Student: The target is the contractile injection system tube protein N-terminal domain-containing protein from a Planctomycetota bacterium: MQENLNELVKAELTHLDTLETVTVDWNPNKYTVSKRRQLTAAGMRGASPAPCEEHFSTQLFLDSTRRAPQERNLRELAQKLEGWMDADSAAGLPPRIVFLWGPFRFAGYIEQLDEEWVRFDPDGTPVRGFIQLQMRG

The starting design is an 87-residue minibinder: MLTEEQIEIIAQRVVEAFESNGIEISEEGVKENVRSLSSKMQIDSLEGYIEFFIHIVLGDLYDIGYLSEEEVEFFIKNGINYYLKNQ

A model of the two together, with the target as the first chain:
Amino acid sequence: MQENLNELVKAELTHLDTLETVTVDWNPNKYTVSKRRQLTAAGMRGASPAPCEEHFSTQLFLDSTRRAPQERNLRELAQKLEGWMDADSAAGLPPRIVFLWGPFRFAGYIEQLDEEWVRFDPDGTPVRGFIQLQMRG
Amino acid sequence: MLTEEQIEIIAQRVVEAFESNGIEISEEGVKENVRSLSSKMQIDSLEGYIEFFIHIVLGDLYDIGYLSEEEVEFFIKNGINYYLKNQ
Repeated sequence: MQENLNELVKAELTHLDTLETVTVDWNPNKYTVSKRRQLTAAGMRGASPAPCEEHFSTQLFLDSTRRAPQERNLRELAQKLEGWMDADSAAGLPPRIVFLWGPFRFAGYIEQLDEEWVRFDPDGTPVRGFIQLQMRG
Repeated sequence: MLTEEQIEIIAQRVVEAFESNGIEISEEGVKENVRSLSSKMQIDSLEGYIEFFIHIVLGDLYDIGYLSEEEVEFFIKNGINYYLKNQ
């Protein structure tokens, strides 16, 4: 176990158009990458192969209990990620997002965010929770 | 999933880390935190769970005003490292 945790590489999500970045508070314990090619009757007879689908999923843990007051509201971070799912009016497409953690990089679109909040300030502001993230390449 | 025996071990170790630094916390409260959060995530080792829940409890204590940021940082540098080193 490393004694100097300030050198720990943190996982992050980056919006490729704006370069805005969200960093996790604890690195994920795991992530799943899947690659799938669907066989069709045409493909089995030697026609053009179907394209490969790539998917990435992980769980983000967020805890703002020790953050500065202006950074405590985790709903603002979640709303930012929700906004990254919407089509950009200038491009007409959803933005491309990159998940980066050390040597691992997955670029694609956010398909699903499931938010679960488990600790709140007295005014109802969430300060601890989980986000299930699913992306398509 | 953690067994009840593993939950008890984790909670006892977390309580011991705080008590060795003069901070009393509820073992039953730590067990409830461990049950609730561990059902939503998996960590690779018992020591990893202990470290994680020490940080969860520190965040809770800071959030309610029992510890200042300096006291949390001191505990992390000296309490956690001392406890882990003297296992």

Where do they meet?

Tutor: On the target's strands and nearby loops. The binder's second and third helices and the loop between them lie against the target's Trp26, Phe61 and Phe130, with Arg66, Arg72, Arg119 and Arg128 nearby. Nothing here has been made or tested; all structures and binding effects are predictions.

Student: Does editing the binder's glutamine 42 to glutamate tighten binding?

Tutor: Yes, it is predicted to bind more tightly. This loop residue keeps its backbone hydrogen bond to the target's Asn29 and adds a salt bridge with Lys30, though that bridge need not be the reason for the gain. This becomes the best design so far, and each edit builds on whichever design holds that place.

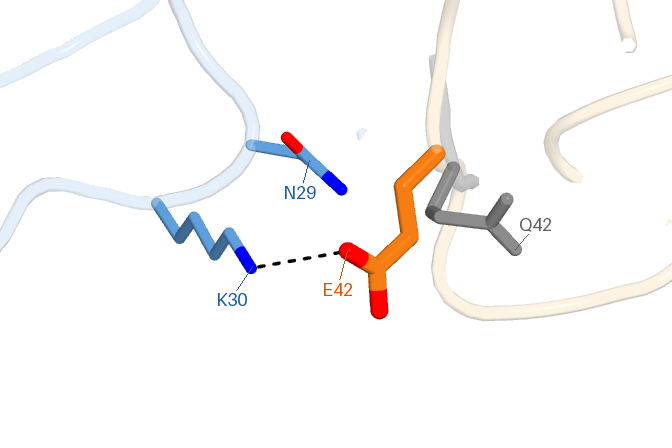
Glutamine 42 to glutamate near Asn29 and Lys30, with the old side chain gray, the new one orange and target residues blue. In every panel, a dashed line is a polar contact in that particular model; some don't hold up in repeat predictions, and the text doesn't count them.

Student: Are methionine 41 to glutamine and glycine 48 to arginine, together, likely to hurt?

Tutor: Yes, the predicted harm is large, and the mutant has no reliable placement on the target. Loop residue Met41 originally rests against the target's Phe130, while Gly48 in the third helix makes no lasting contact. Losing a greasy contact or adding a bulky charge could each be responsible. Both edits are dropped.

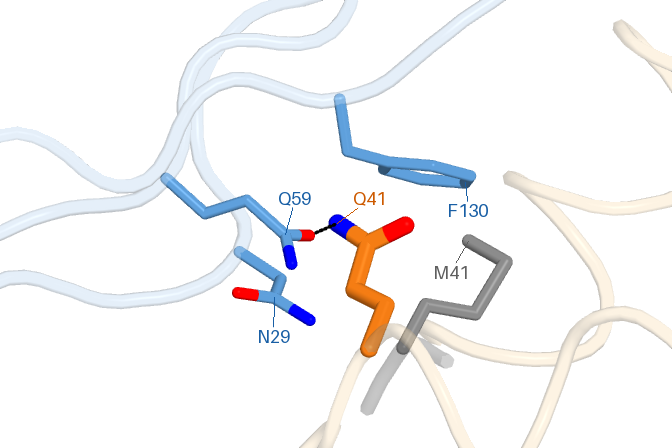
Methionine 41 to glutamine, with the target's Asn29, Gln59 and Phe130.

Student: Does glutamate 42 to methionine, with isoleucine 64 to methionine, sacrifice binding strength?

Tutor: Yes, predicted strength falls. Met42 keeps the backbone bond to the target's Asn29 but lies against Lys30 without pairing charges. In the third helix, Ile64 grazes the target's Arg119, and Met64 loses even that. The blame cannot be divided, and neither edit stays.

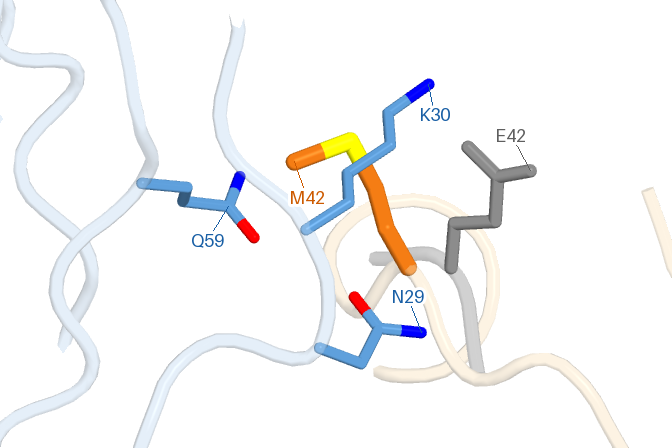
Glutamate 42 to methionine, with the target's Asn29, Lys30 and Gln59.

Student: How would you categorise aspartate 60 to glutamate?

Tutor: As strongly affinity-reducing in the prediction, so Asp60 stays. From the third helix it forms salt bridges with the target's Arg119 and Arg128, whereas the mutant has no dependable bound structure. Glutamate keeps the charge but is a carbon longer, which suggests the acid must be precisely placed.

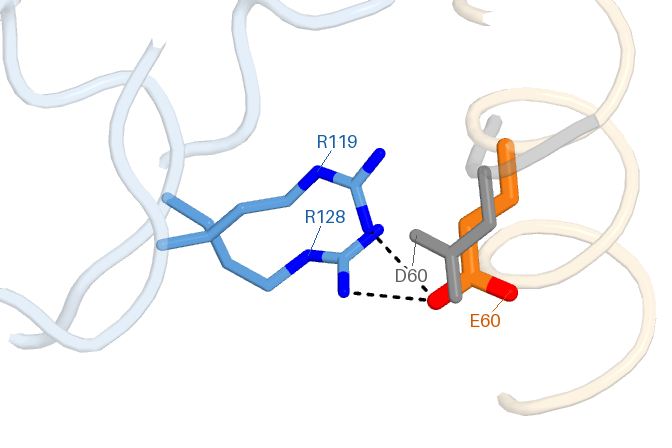
Aspartate 60 to glutamate, with the target's Arg119 and Arg128.

Student: Is the leucine 37 to isoleucine mutant a stronger binder?

Tutor: No, it is predicted to be weaker. Leu37, in the second helix, nestles against the target's Val118 and Phe130, while isoleucine reaches only Phe130. Branching closer to the backbone probably fits this patch less well, so leucine remains.

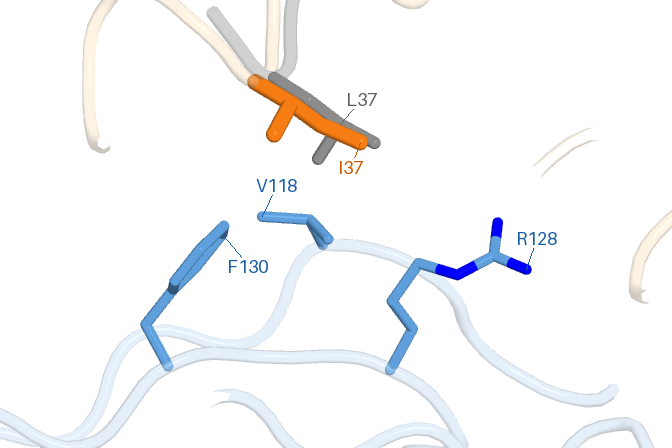
Leucine 37 to isoleucine, with the target's Val118, Arg128 and Phe130.

Student: Does phenylalanine 52 to tyrosine push affinity up or down?

Tutor: Predicted affinity goes sharply down. Phe52, in the third helix, sits against the target's Trp26 and Phe61, but the tyrosine mutant cannot be placed with confidence. The added hydroxyl may lack room or a hydrogen-bond partner among those rings. Phe52 is kept.

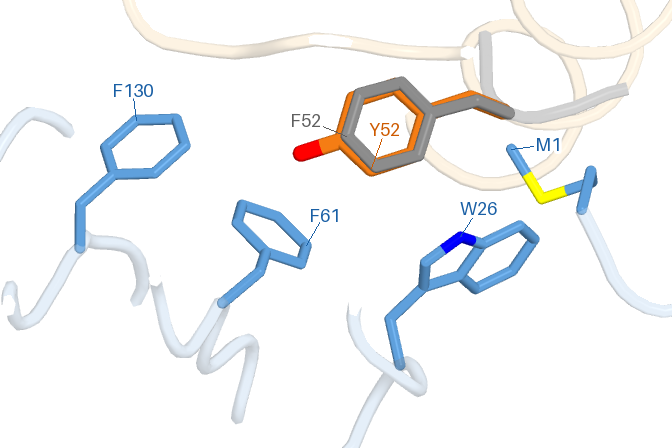
Phenylalanine 52 to tyrosine, laid onto the earlier design's pose, with the target's Met1, Trp26, Phe61 and Phe130.

Student: Does histidine 55 to phenylalanine give tighter binding?

Tutor: Yes, the computed binding is tighter. One helical turn from Phe52, His55 touches the target's Trp26. Phenylalanine keeps that contact and also reaches the target's Glu3, Phe61 and Asp63. A larger, nonpolar ring plausibly suits this aromatic patch better. Phe55 joins Glu42 in the best design so far.

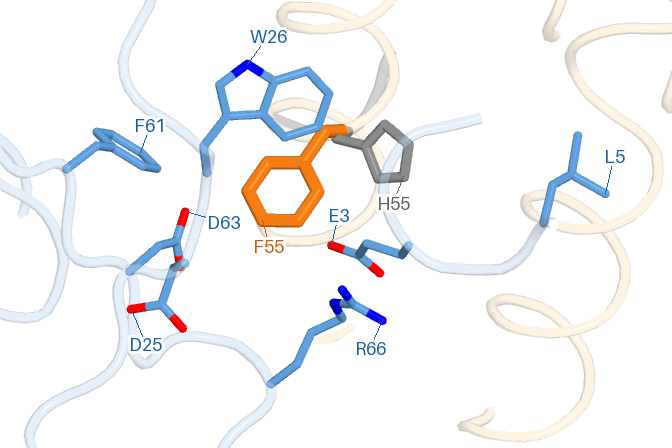
Histidine 55 to phenylalanine, with target residues including Glu3, Trp26, Phe61 and Asp63.

Student: Is isoleucine 76 to glutamate likely to hurt the interaction?

Tutor: No, it is expected to stay about the same. This fourth-helix position trades contact with the target's Glu3 for a salt bridge with Arg66. The binder's Phe55 also gains a backbone hydrogen bond to Arg66, and its Tyr62 meets the target's Thr65. The added contacts bring no clear benefit, so Ile76 stays.

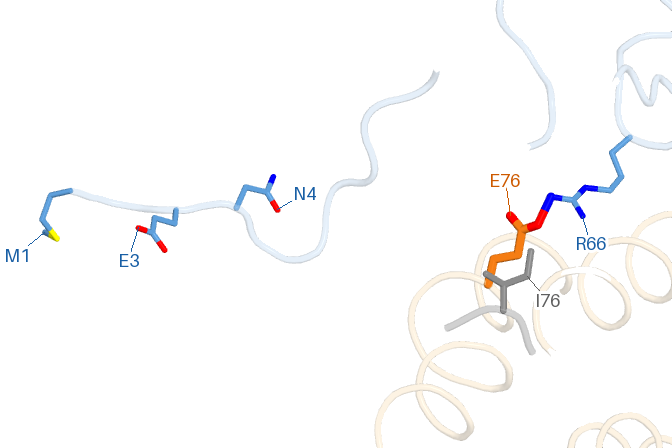
Isoleucine 76 to glutamate, with the target's Met1, Glu3, Asn4 and Arg66.

Student: Does aspartate 60 to serine, with glutamate 73 to glutamine, cost binding strength?

Tutor: Yes, the predicted loss is large, with no trustworthy bound arrangement. Serine cannot form Asp60's salt bridges with the target's Arg119 and Arg128, while Glu73 in the fourth helix has no stable contact to lose. That makes position 60 the suspect, although this pair alone cannot settle it. Neither edit is kept.

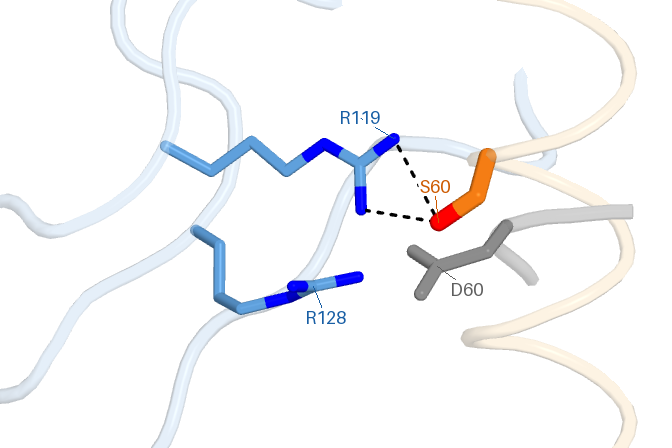
Aspartate 60 to serine, with the target's Arg119 and Arg128.

Student: Where would you class glutamate 19 to alanine with glycine 59 to asparagine?

Tutor: As affinity-enhancing, by prediction. Position 19, in the first helix, has no steady contact either way. Gly59, in the third, only brushes the target's Thr65, Arg66 and Arg128, whereas Asn59 hydrogen-bonds to the target's Asp63 and leans on Arg66. Elsewhere, the binder's Glu69 pairs with Arg66, its Val72 loosens from Arg66, and its Ile76 meets the target's Leu5. Filling the gap with a polar side chain could explain the gain, but neither edit appears alone. Both enter the best design so far.

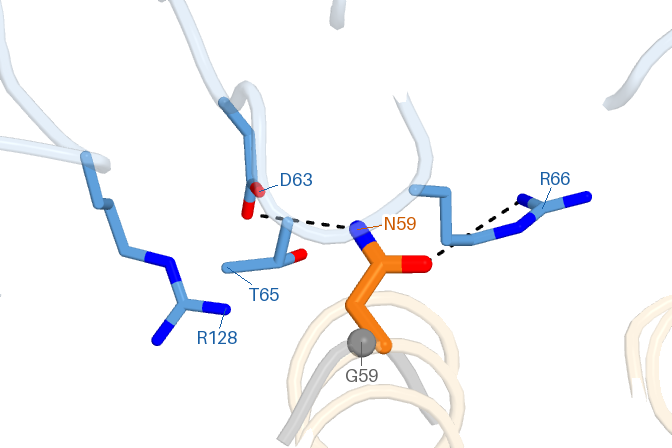
Glycine 59 to asparagine, with the target's Asp63, Thr65, Arg66 and Arg128.

Student: Does glutamate 42 to serine make a stronger binder?

Tutor: No, it is predicted to bind about as well. Serine keeps the backbone bond to the target's Asn29 but loses the Lys30 salt bridge, while the binder's Val72 settles back against the target's Arg66. The bridge therefore seems dispensable here, and charge alone does not explain the results at this position. Glu42 stays.

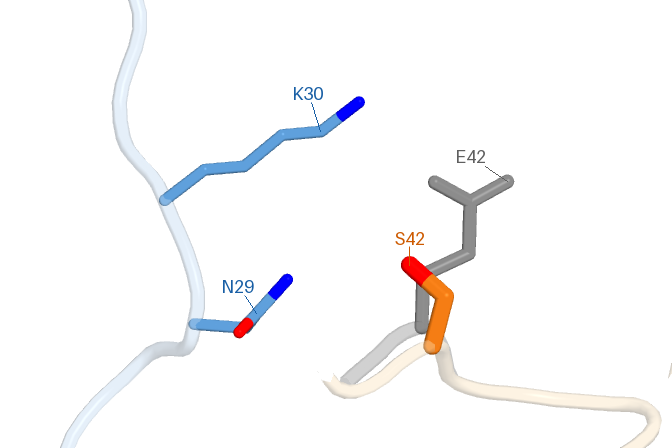
Glutamate 42 to serine, with the target's Asn29 and Lys30.

Student: Which way does glutamate 73 to aspartate move affinity?

Tutor: Neither way, the prediction suggests. Glu73 now skims the target's Asn6 and Arg66, and aspartate forms a salt bridge with Arg66. However, the binder's Glu69 loses its own bridge there, and its Ile76 leaves the target's Leu5. The binder's Asp44 and Val72 gain contacts with the target's Asn29 and Arg66, respectively. It looks like an even exchange, and Glu73 remains.

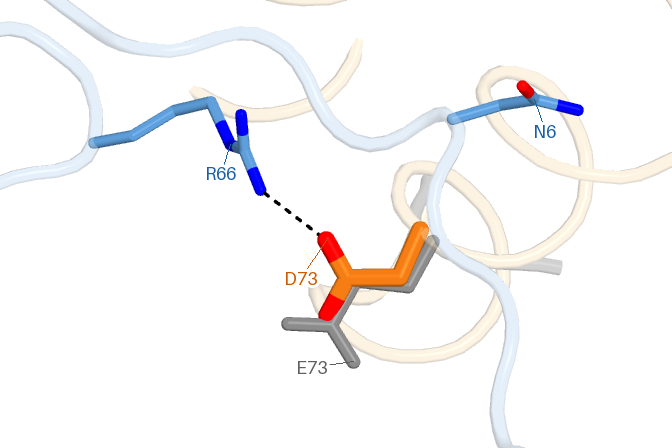
Glutamate 73 to aspartate, with the target's Asn6 and Arg66.

Student: Does the glutamate 51 to asparagine mutant bind more tightly?

Tutor: No, modelled binding is essentially unchanged. Glu51, in the third helix, lies against the target's Gln2 and Trp26 and hydrogen-bonds to the backbone of Glu3. Asparagine retains only a light touch on Trp26. New contacts from the binder's Asp44 to the target's Asn29, and from Val72 to Arg66, may compensate. The edit is not adopted.

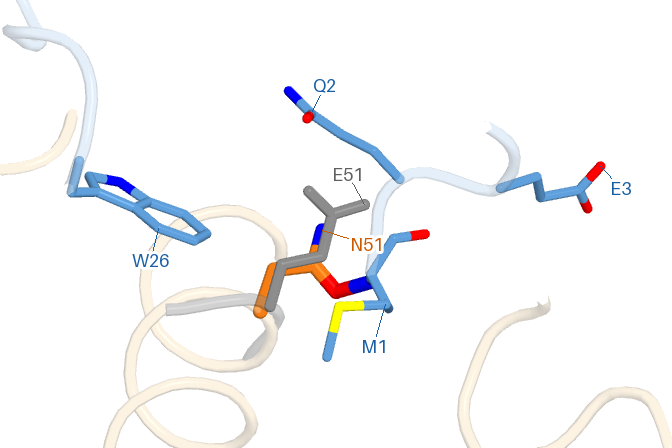
Glutamate 51 to asparagine, with the target's Met1, Gln2, Glu3 and Trp26.

Student: Is glutamate 73 to glutamine harmful on its own?

Tutor: No, the predicted interaction stays much the same, so Glu73 is retained. The faint contact with the target's Arg66 persists, the one with Asn6 goes, and the binder's Asp44 and Val72 again engage the target's Asn29 and Arg66. This points to serine 60 as the cause of the earlier paired loss, though the surrounding design has since changed.

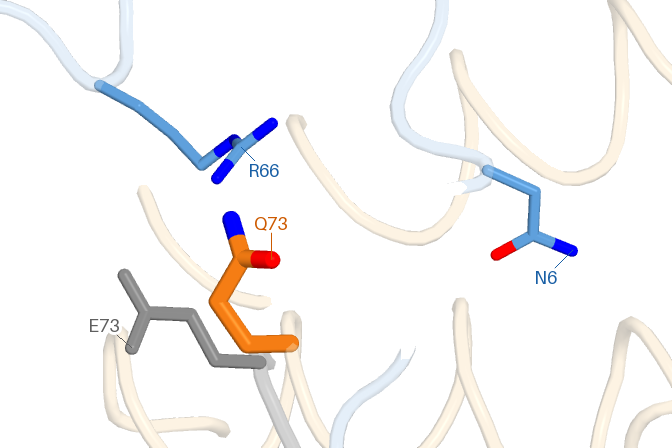
Glutamate 73 to glutamine, with the target's Asn6 and Arg66.

Student: Does glutamate 51 to glutamine give up any strength?

Tutor: No, predicted strength is preserved. Like asparagine, glutamine loses the target's Gln2 and Glu3 and just grazes Trp26, while the binder's Val72 closes on the target's Arg66. Glu51's contacts with the target's N-terminal end seem to contribute little, but with no gain it stays.

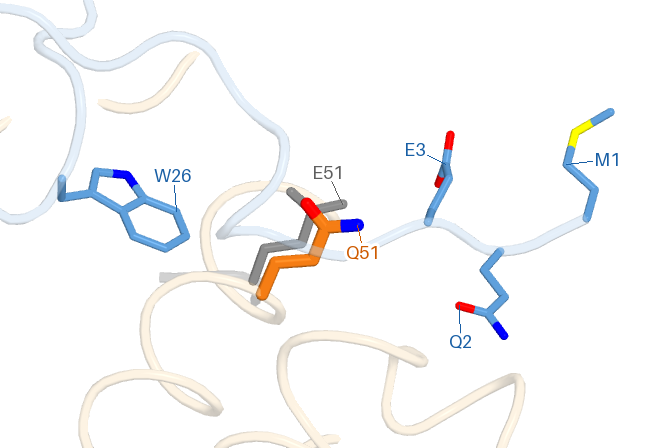
Glutamate 51 to glutamine, with the target's Met1, Gln2, Glu3 and Trp26.

Student: How would you categorise valine 72 to alanine with isoleucine 76 to glutamate?

Tutor: Affinity-neutral, as predicted. Valine and alanine alike only brush the target's Arg66. Position 76 swaps contact with the target's Leu5 for an Arg66 salt bridge, while the binder's Glu69 loses its own. The fourth helix's acids appear to substitute for one another. Neither edit is carried forward.

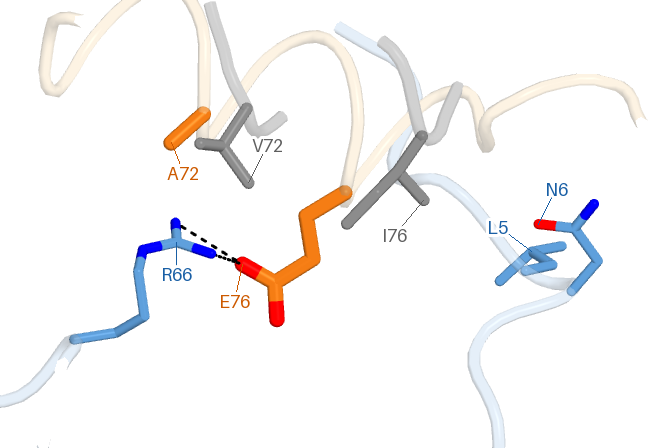
Valine 72 to alanine and isoleucine 76 to glutamate, with the target's Leu5, Asn6 and Arg66.

Student: Which design is best overall?

Tutor: The one with glutamate 19 to alanine, glutamine 42 to glutamate, histidine 55 to phenylalanine and glycine 59 to asparagine. It is predicted to bind far better than the start, with a confidently modelled interface: MLTEEQIEIIAQRVVEAFASNGIEISEEGVKENVRSLSSKMEIDSLEGYIEFFIFIVLNDLYDIGYLSEEEVEFFIKNGINYYLKNQ

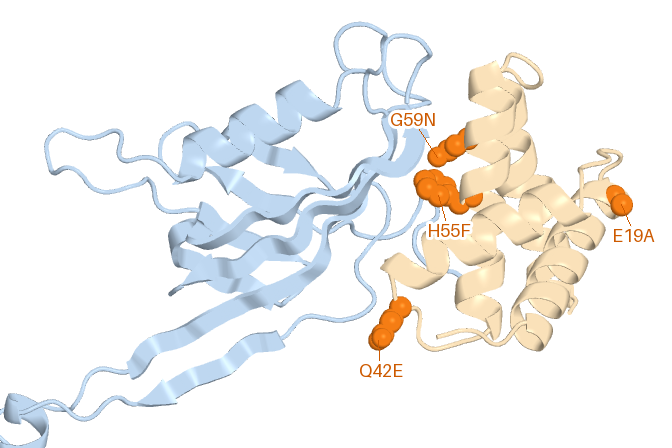
The final complex, with the target pale blue, the binder pale orange and side chains that differ from the start as orange spheres.

Student: What does this target want from a binder?

Tutor: The predictions favor a closely fitted nonpolar core: Leu37 against the target's Val118 and Phe130, Phe52 against Trp26 and Phe61, and Phe55 beside it, with Trp26 its lasting partner. The binder's Lys40, Met41 and Ile56 add to this packing, though none is edited alone.

Beside that core, they favor a short acid, Asp60, between the target's Arg119 and Arg128. The binder's Asp63 also pairs with the target's Arg72 and Arg119, and its polar Asn59, which arrives together with Ala19, bonds to the target's own Asp63. Position 42 does about equally well with glutamate or serine, while positions 51, 73 and 76 tolerate the edits tried.

The predictions disfavor lengthening or removing the acid at 60, a hydroxyl on Phe52, isoleucine at 37, and the pairs Gln41 with Arg48 and Met42 with Met64. Offering the target's Arg66 further acids brings no predicted gain.